Engineer: The target is a DUF3168 domain-containing protein from Nocardiopsaceae.

Target sequence: MSSSTTPARRPVADIQTALYQRLTAPDADLGAAVYDYVPEPDDASWPYVTIGEAIETPANAHDFLGRDTTLYLNVWSRYRGFAEANAVANQLTALLDHRPAELNVGPGQYVTSVRFEFSQTLRDGEDPRIRRVAIRFRIRTAQT

Starting minibinder sequence: MSEAELTRYRFEMYAEMLEEFERRGVADDHLFGWEEAHAAWYHSLVSEETVREAYEEALRRFQ

Predicted starting complex, target first:
């Protein structure tokens, strides 16, 4: 017996894949490793970016199955100030903000909008050397 | 125009229009129609004129 779950296309997974591909592309010059999972700190390459969980909101498009997705990218740095984390965060914004054409979400859909919404510098409670910058993006997609 | 030239043209037009929106202080909420039109144009689903019409509409509705 096989549990055949042929899921409907989930834009969030395609968006996360597109982000990974964009941020690891040779021309991205991000200066950080990229993970689509949370690495153990001792195993990670520092500084690094994690592609966080996303919150999907159904689009109110009467003609299309569009999505309005909010997600976080997190920059993790062990530099004792914020300069390293902020430099990576600035490059993330430069690569993504208002650059929908550079995200390839696969056939049948495309990105219409990518917007930086805000960032927040956070301290890790467990290791005072660790700085995190959480950056929220809003990403809209449409079907072709 | 070559595909590379067209791609560059599309990116440059996006940047020029965005700069003008910023210069005029147009709120990001007013840009969705223009963003949709430009993305559709980049993917050859609509014409350049559609993008320019959406651009002018965004400017008009802000004013």
């Amino acid at each position: 017996m096989s549990s055949s779950t042929t899921p409907a296309r989930r834009p969030v997974a395609d968006i996360q894949t597109a982000l990974y591909q964009r941020l690891t592309a040779p021309d991205a010059d991000l200066g950080a490793a990229v993970y689509d999972y949370v690495p153990e700190p001792d195993d990670a390459s520092w500084p690094y970016v994690t592609i966080g969980e996303a919150i999907e909101t159904p689009a109110n498009a009467h003609d299309f199955l569009g999505r309005d997705t909010t997600l976080y990218l997190n920059v993790w740095s062990r530099y004792r100030g914020f300069a390293e984390a902020n430099a990576v965060a600035n490059q993330l914004t430069a690569l993504l903000d208002h650059r929908p054409a550079e995200l390839n979400v696969g056939p049948g859909q495309y990105v219409t909008s990518v917007r930086f919404e805000f960032s927040q510098t956070l301290r890790d409670g467990e290791d005072p050397r660790i700085r995190r910058v959480a950056i929220r993006f809003r990403i809209r997609t449409a079907q072709t | 125009m070559s595909e590379a030239e067209l791609t560059r043209y599309r990116f440059e037009m996006y940047a020029e229009m965005l700069e003008e929106f910023e210069r005029r202080g147009v709120a990001d909420d007013h840009l969705f129609g223009w963003e949709e039109a430009h993305a559709a144009w980049y993917h050859s689903l609509v014409s350049e004129e559609t993008v320019r019409e959406a651009y002018e509409e965004a400017l008009r509705r802000f004013q």

Analyst: All structures and binding outcomes here come from computation, not measurement.

Engineer: How does the design with F32D, in the binder's second helix, compare with the starting sequence?

Analyst: F32D is strongly disfavored by the calculation. Binder F32 rests against target R115 and R140, and with aspartate there the binder has no reliable predicted placement. An acid might seem a natural partner for arginines, but their flat, charged ends and long stems also pair well with aromatic rings. Aspartate probably lacks the necessary reach and surface. The start remains the parent sequence.

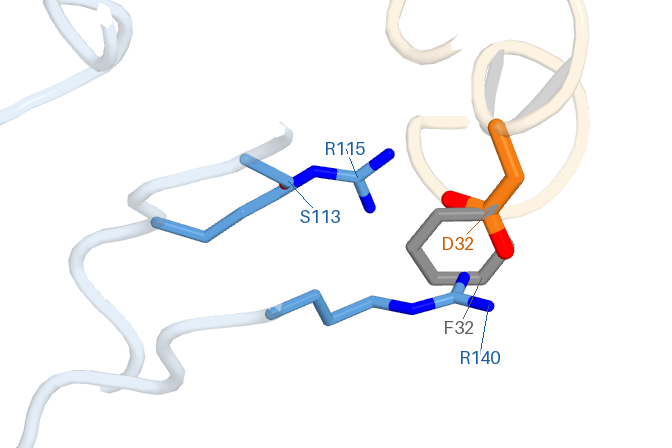
F32D laid onto the parent's pose near target S113, R115 and R140, with the old side chain gray, the new one orange and target residues blue. In every panel, a dashed line is a polar contact in that particular model; only those that persist from model to model count as bonds in the text.

Engineer: What does Y14T do in the binder's first helix?

Analyst: It is expected to hurt badly. Binder Y14 lies against target H98 and hydrogen-bonds to it, whereas the threonine design yields no trustworthy complex. Threonine keeps a hydroxyl, but holds it close to the backbone, probably too far from the histidine. The swap is dropped.

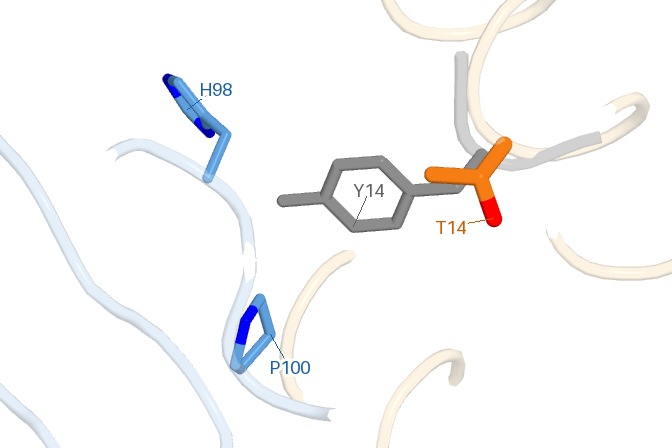
Y14T overlaid on the parent's pose, with target H98 and P100.

Engineer: And Y14M at the same position?

Analyst: This design also underperforms in silico by a wide margin, so Y14 stays. How it would dock is uncertain. Methionine is longer than threonine and hydrophobic, but has neither the ring nor the hydroxyl that tyrosine offers target H98. Together, the two swaps suggest that a hydroxyl alone or a greasy chain alone is not enough.

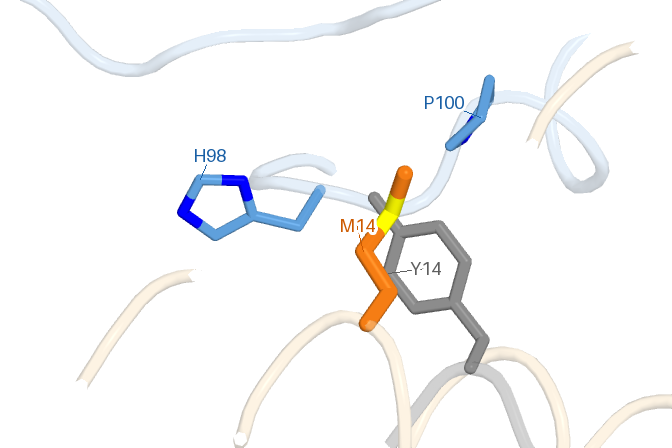
Y14M beside target H98 and P100.

Engineer: How does L31V, in the second helix, fare?

Analyst: The calculation heavily disfavors it, and leucine is retained. Binder L31 only grazes target R115, yet the valine design cannot be placed with confidence. So light a contact does not explain the loss. Valine branches next to the backbone and suits helices less well than leucine, so the cost may lie in the binder's own fold.

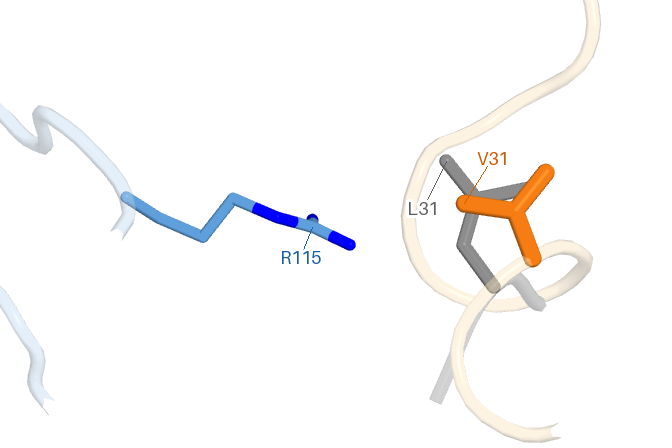
L31V with target R115.

Engineer: What about Y42I, farther along that helix?

Analyst: Y42I is expected to hurt a great deal. The ring of binder Y42 covers target A101, in a helix, and no dependable binding arrangement emerges with isoleucine. Alanine projects very little, so its partner may need tyrosine's length and breadth to meet it. The parent sequence is unchanged.

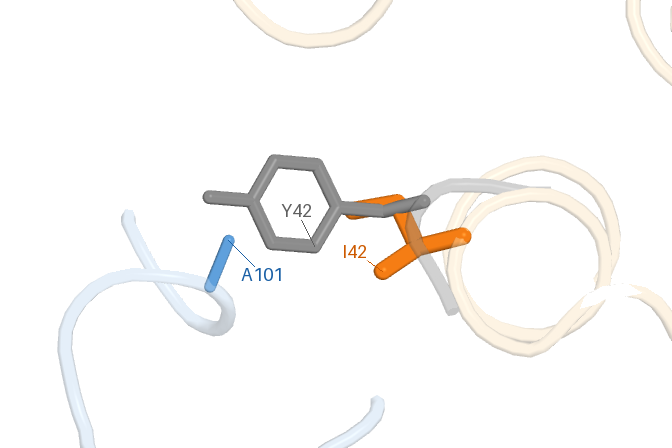
Y42I next to target A101.

Engineer: What happens with E22R, a charge reversal in the first helix?

Analyst: E22R outperforms the parent sequence in silico and is carried forward. Binder E22 has no consistent contact with the target, while R22 brushes D97 and H98. A long, positive side chain plausibly suits the neighborhood of the target's acidic D97 better than another acid does. The contacts are light, though, so that reading is tentative.

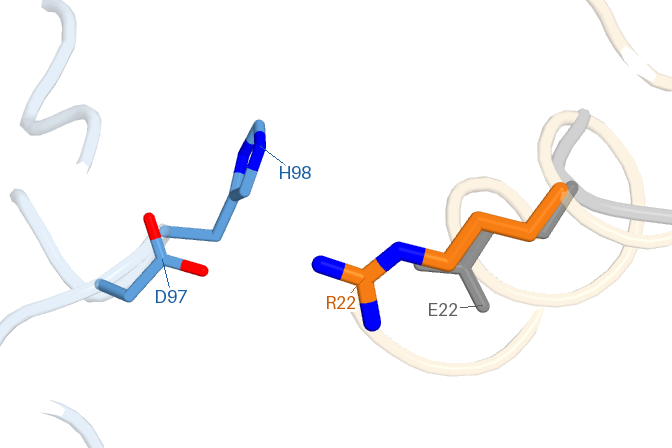
E22R with target D97 and H98.

Engineer: With R22 in place, what does L45A do in the loop after the second helix?

Analyst: It is sharply disfavored by the calculation and is set aside. Binder L45 leans on Y110, in a target strand, and the alanine design has no clear docking position. Leucine can cover part of an aromatic ring, which a lone methyl group probably cannot do from the same distance.

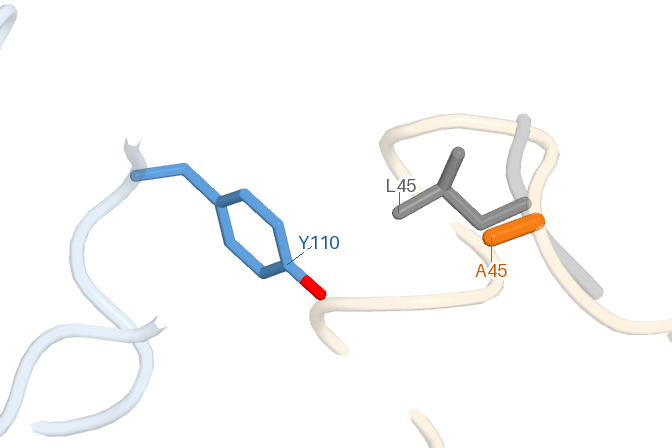
L45A beside target Y110.

Engineer: And the design with L45P?

Analyst: It underperforms in silico, though less severely than L45A. The leucine contact with target Y110 is lost, and P45 finds no lasting partner on the target. Both swaps point to a need for leucine's hydrophobic reach, but the contacts do not show why proline costs less than alanine. L45 stays.

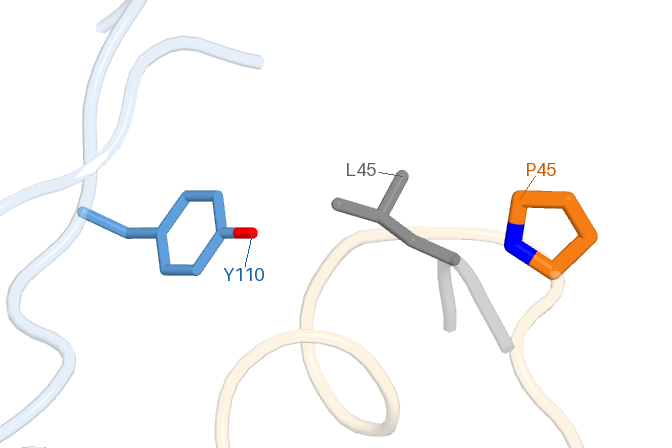
L45P beside target Y110.

Engineer: Back at binder position 32, how does F32Y compare?

Analyst: F32Y is expected to help. Tyrosine keeps the ring contacts that phenylalanine makes with target R115 and R140, both in strands, and adds a hydrogen bond to R115. Elsewhere, binder Y14 gains a hydrogen bond to the backbone of target H98. The likely advantage is that tyrosine adds a polar group while preserving the aromatic face that aspartate removes. The parent sequence now carries E22R and F32Y.

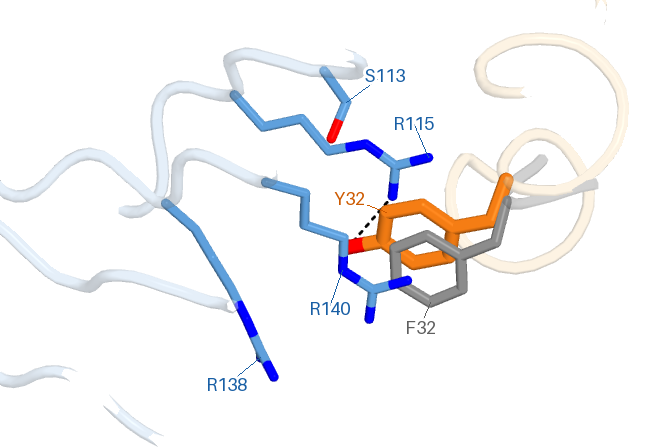
F32Y among target S113, R115, R138 and R140.

Engineer: What is the effect of T7A, early in the first helix?

Analyst: The design underperforms badly in silico, so T7 is kept. Binder T7 has no persistent contact with the target, yet with alanine the predicted complex becomes unreliable. Alanine is normally comfortable in a helix, and the contacts leave this result unexplained.

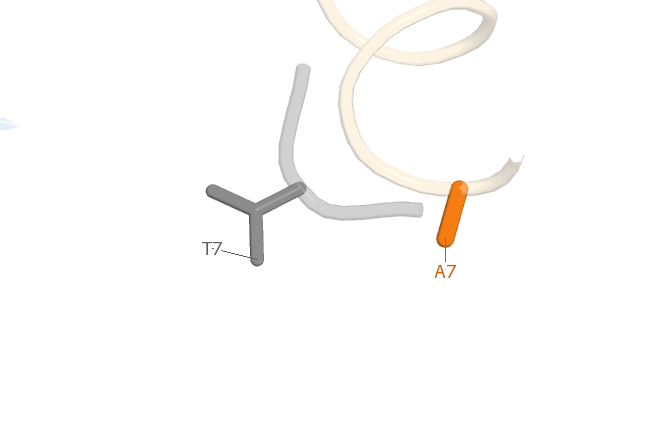
T7A laid onto the parent's pose, with no target residue close enough to be drawn.

Engineer: How about D29H, near the start of the second helix?

Analyst: That swap is strongly disfavored by the calculation and is not adopted. Binder D29 makes only glancing contact with target R115, and the histidine design lacks a convincing placement. Losing a negative charge near the arginine could matter, as could losing an acid that steadies the beginning of a helix. The contact alone is too faint to settle it.

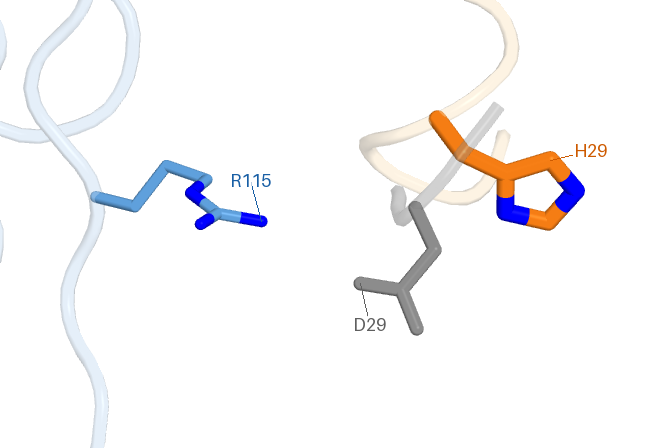
D29H near target R115.

Engineer: What does L18N do in the first helix?

Analyst: It is expected to hurt considerably. Binder L18, one turn from Y14, sits against the same target loop residue, H98. With asparagine, no well-defined complex is predicted. The two side chains are broadly similar in shape, which suggests that leucine's nonpolar surface is what suits the histidine ring. The parent sequence keeps leucine.

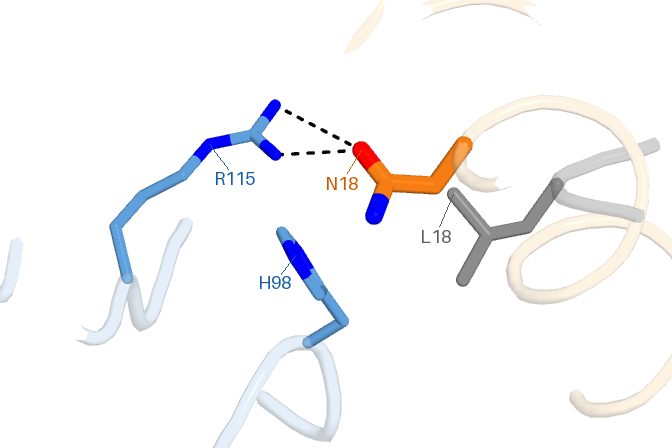
L18N with target H98 and R115.

Engineer: And L18K?

Analyst: Lysine also underperforms by a large margin in silico and is discarded. The leucine contact with target H98 gives way to an uncertain binding arrangement. Lysine has a hydrocarbon stem, but it is flexible and ends in a charge. Taken with L18N, this suggests that the position needs a compact hydrophobic group.

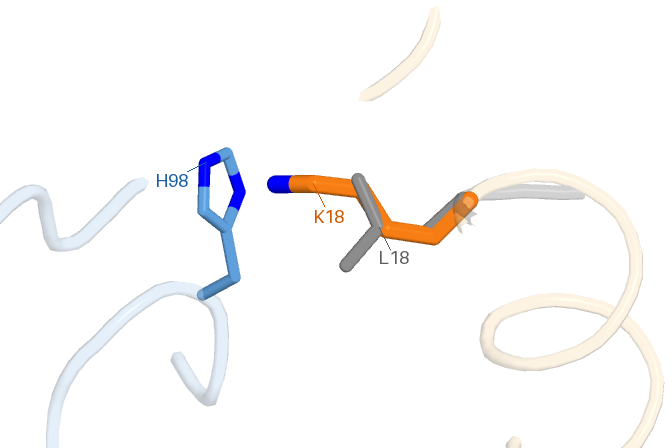
L18K superimposed on the parent's pose, beside target H98.

Engineer: How does the design with Y32E come out?

Analyst: The calculation disfavors it heavily. Binder Y32 lies against target R115 and R140 and hydrogen-bonds to R115, while the glutamate design has no dependable placement. Glutamate reaches farther than aspartate, yet both acids fare poorly, so the missing ring is the likelier problem. Y32 remains.

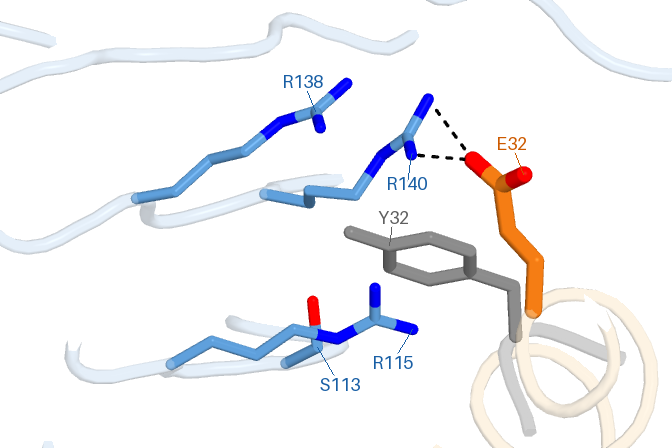
Y32E among target S113, R115, R138 and R140.

Engineer: What about A39Q, in the second helix?

Analyst: A39Q is expected to hurt severely, and alanine stays. Binder A39 nestles against target Y110 and T112, and with glutamine the docking is unresolved. The helix probably approaches this strand so closely that a methyl group fits where a longer, polar side chain would push the surfaces apart.

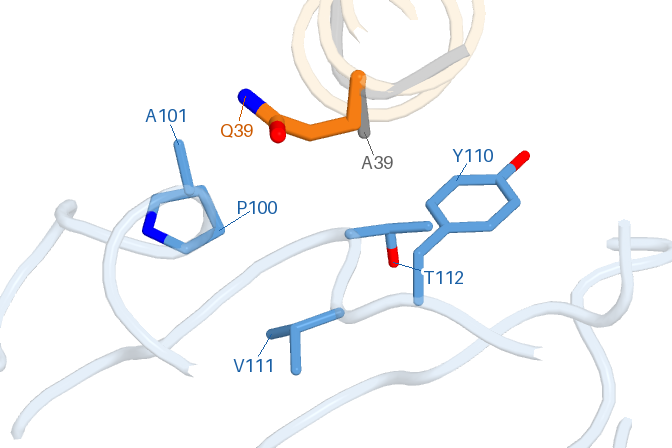
A39Q with target P100, A101, Y110, V111 and T112.

Engineer: One turn earlier, what does E35I do?

Analyst: It greatly underperforms the parent sequence in silico. In that parent, binder E35 forms a salt bridge with target R115, hydrogen-bonds to H98 and rests on S113. The isoleucine design gives no credible complex, presumably because a hydrocarbon can replace neither polar interaction. E35 is retained.

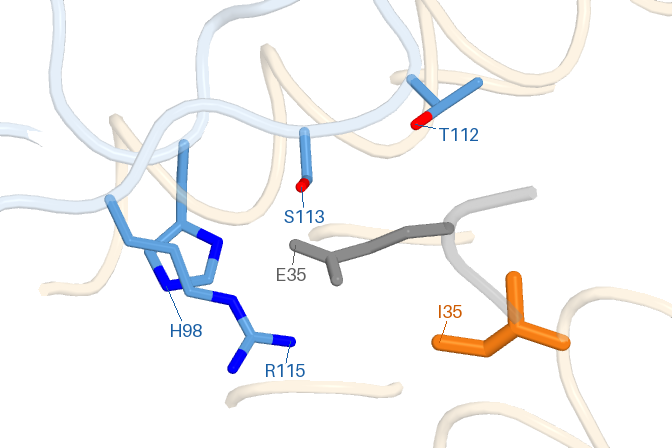
E35I laid onto the parent's pose, with target H98, T112, S113 and R115.

Engineer: How does F11L, in the first helix, fare?

Analyst: F11L is favored by the calculation and joins the parent sequence. Before the swap, binder F11 only skims target E102; afterward, L11 lightly touches A101. Binder D28 also gains a close contact with target R115. The smaller side chain may let the binder settle differently, but the faint local contacts do not explain the gain by themselves.

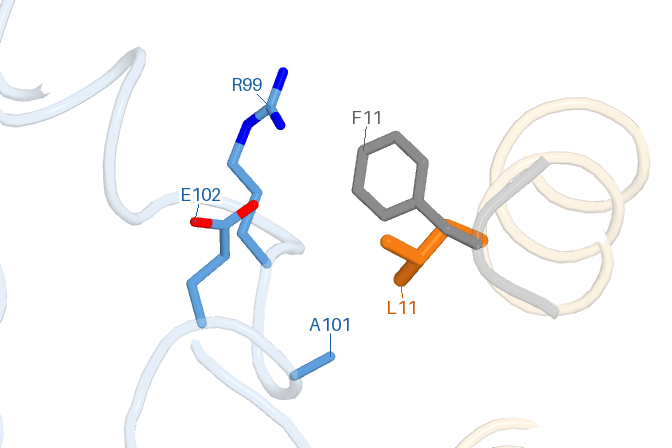
F11L near target R99, A101 and E102.

Engineer: Which design is best overall?

Analyst: The one combining F11L, E22R and F32Y. It far outperforms the starting design in silico, and its interface is predicted with confidence.

Final sequence: MSEAELTRYRLEMYAEMLEEFRRRGVADDHLYGWEEAHAAWYHSLVSEETVREAYEEALRRFQ

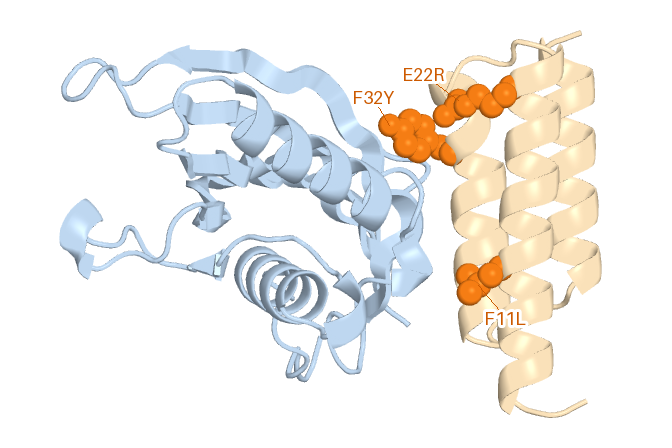
The whole final complex, with the target pale blue, the binder pale orange and the side chains that differ from the start as orange spheres.

Engineer: So what does this target want from a binder?

Analyst: At target R115 and R140, the predictions favor an aromatic ring from binder position 32, preferably tyrosine with its added hydrogen bond. They favor glutamate at binder position 35, where it forms a salt bridge with R115. The same arginine thus takes a ring from one position and an acid from another, along with a backbone hydrogen bond involving binder D28.

Around target H98, they favor tyrosine at binder position 14, leucine at 18 and arginine at 22, which hydrogen-bonds to the histidine in the final model. Across target A101, Y110 and T112, size appears to matter: a small alanine at binder position 39, a broad tyrosine at 42 and a leucine at 45, which also meets target T144. Leucine is preferred to phenylalanine at binder position 11. Binder H43 lies against target Y110, and binder E36 ends up near the like charge of target D63, but no swap tests either position.

The predictions argue against acids at binder position 32, polar or charged replacements for L18, a hydrophobic replacement for E35, added bulk at 39, and loss of the large side chains at 14, 42 and 45. They also favor keeping binder T7, D29 and L31, where the swaps are costly even though these residues make little or no contact with the target.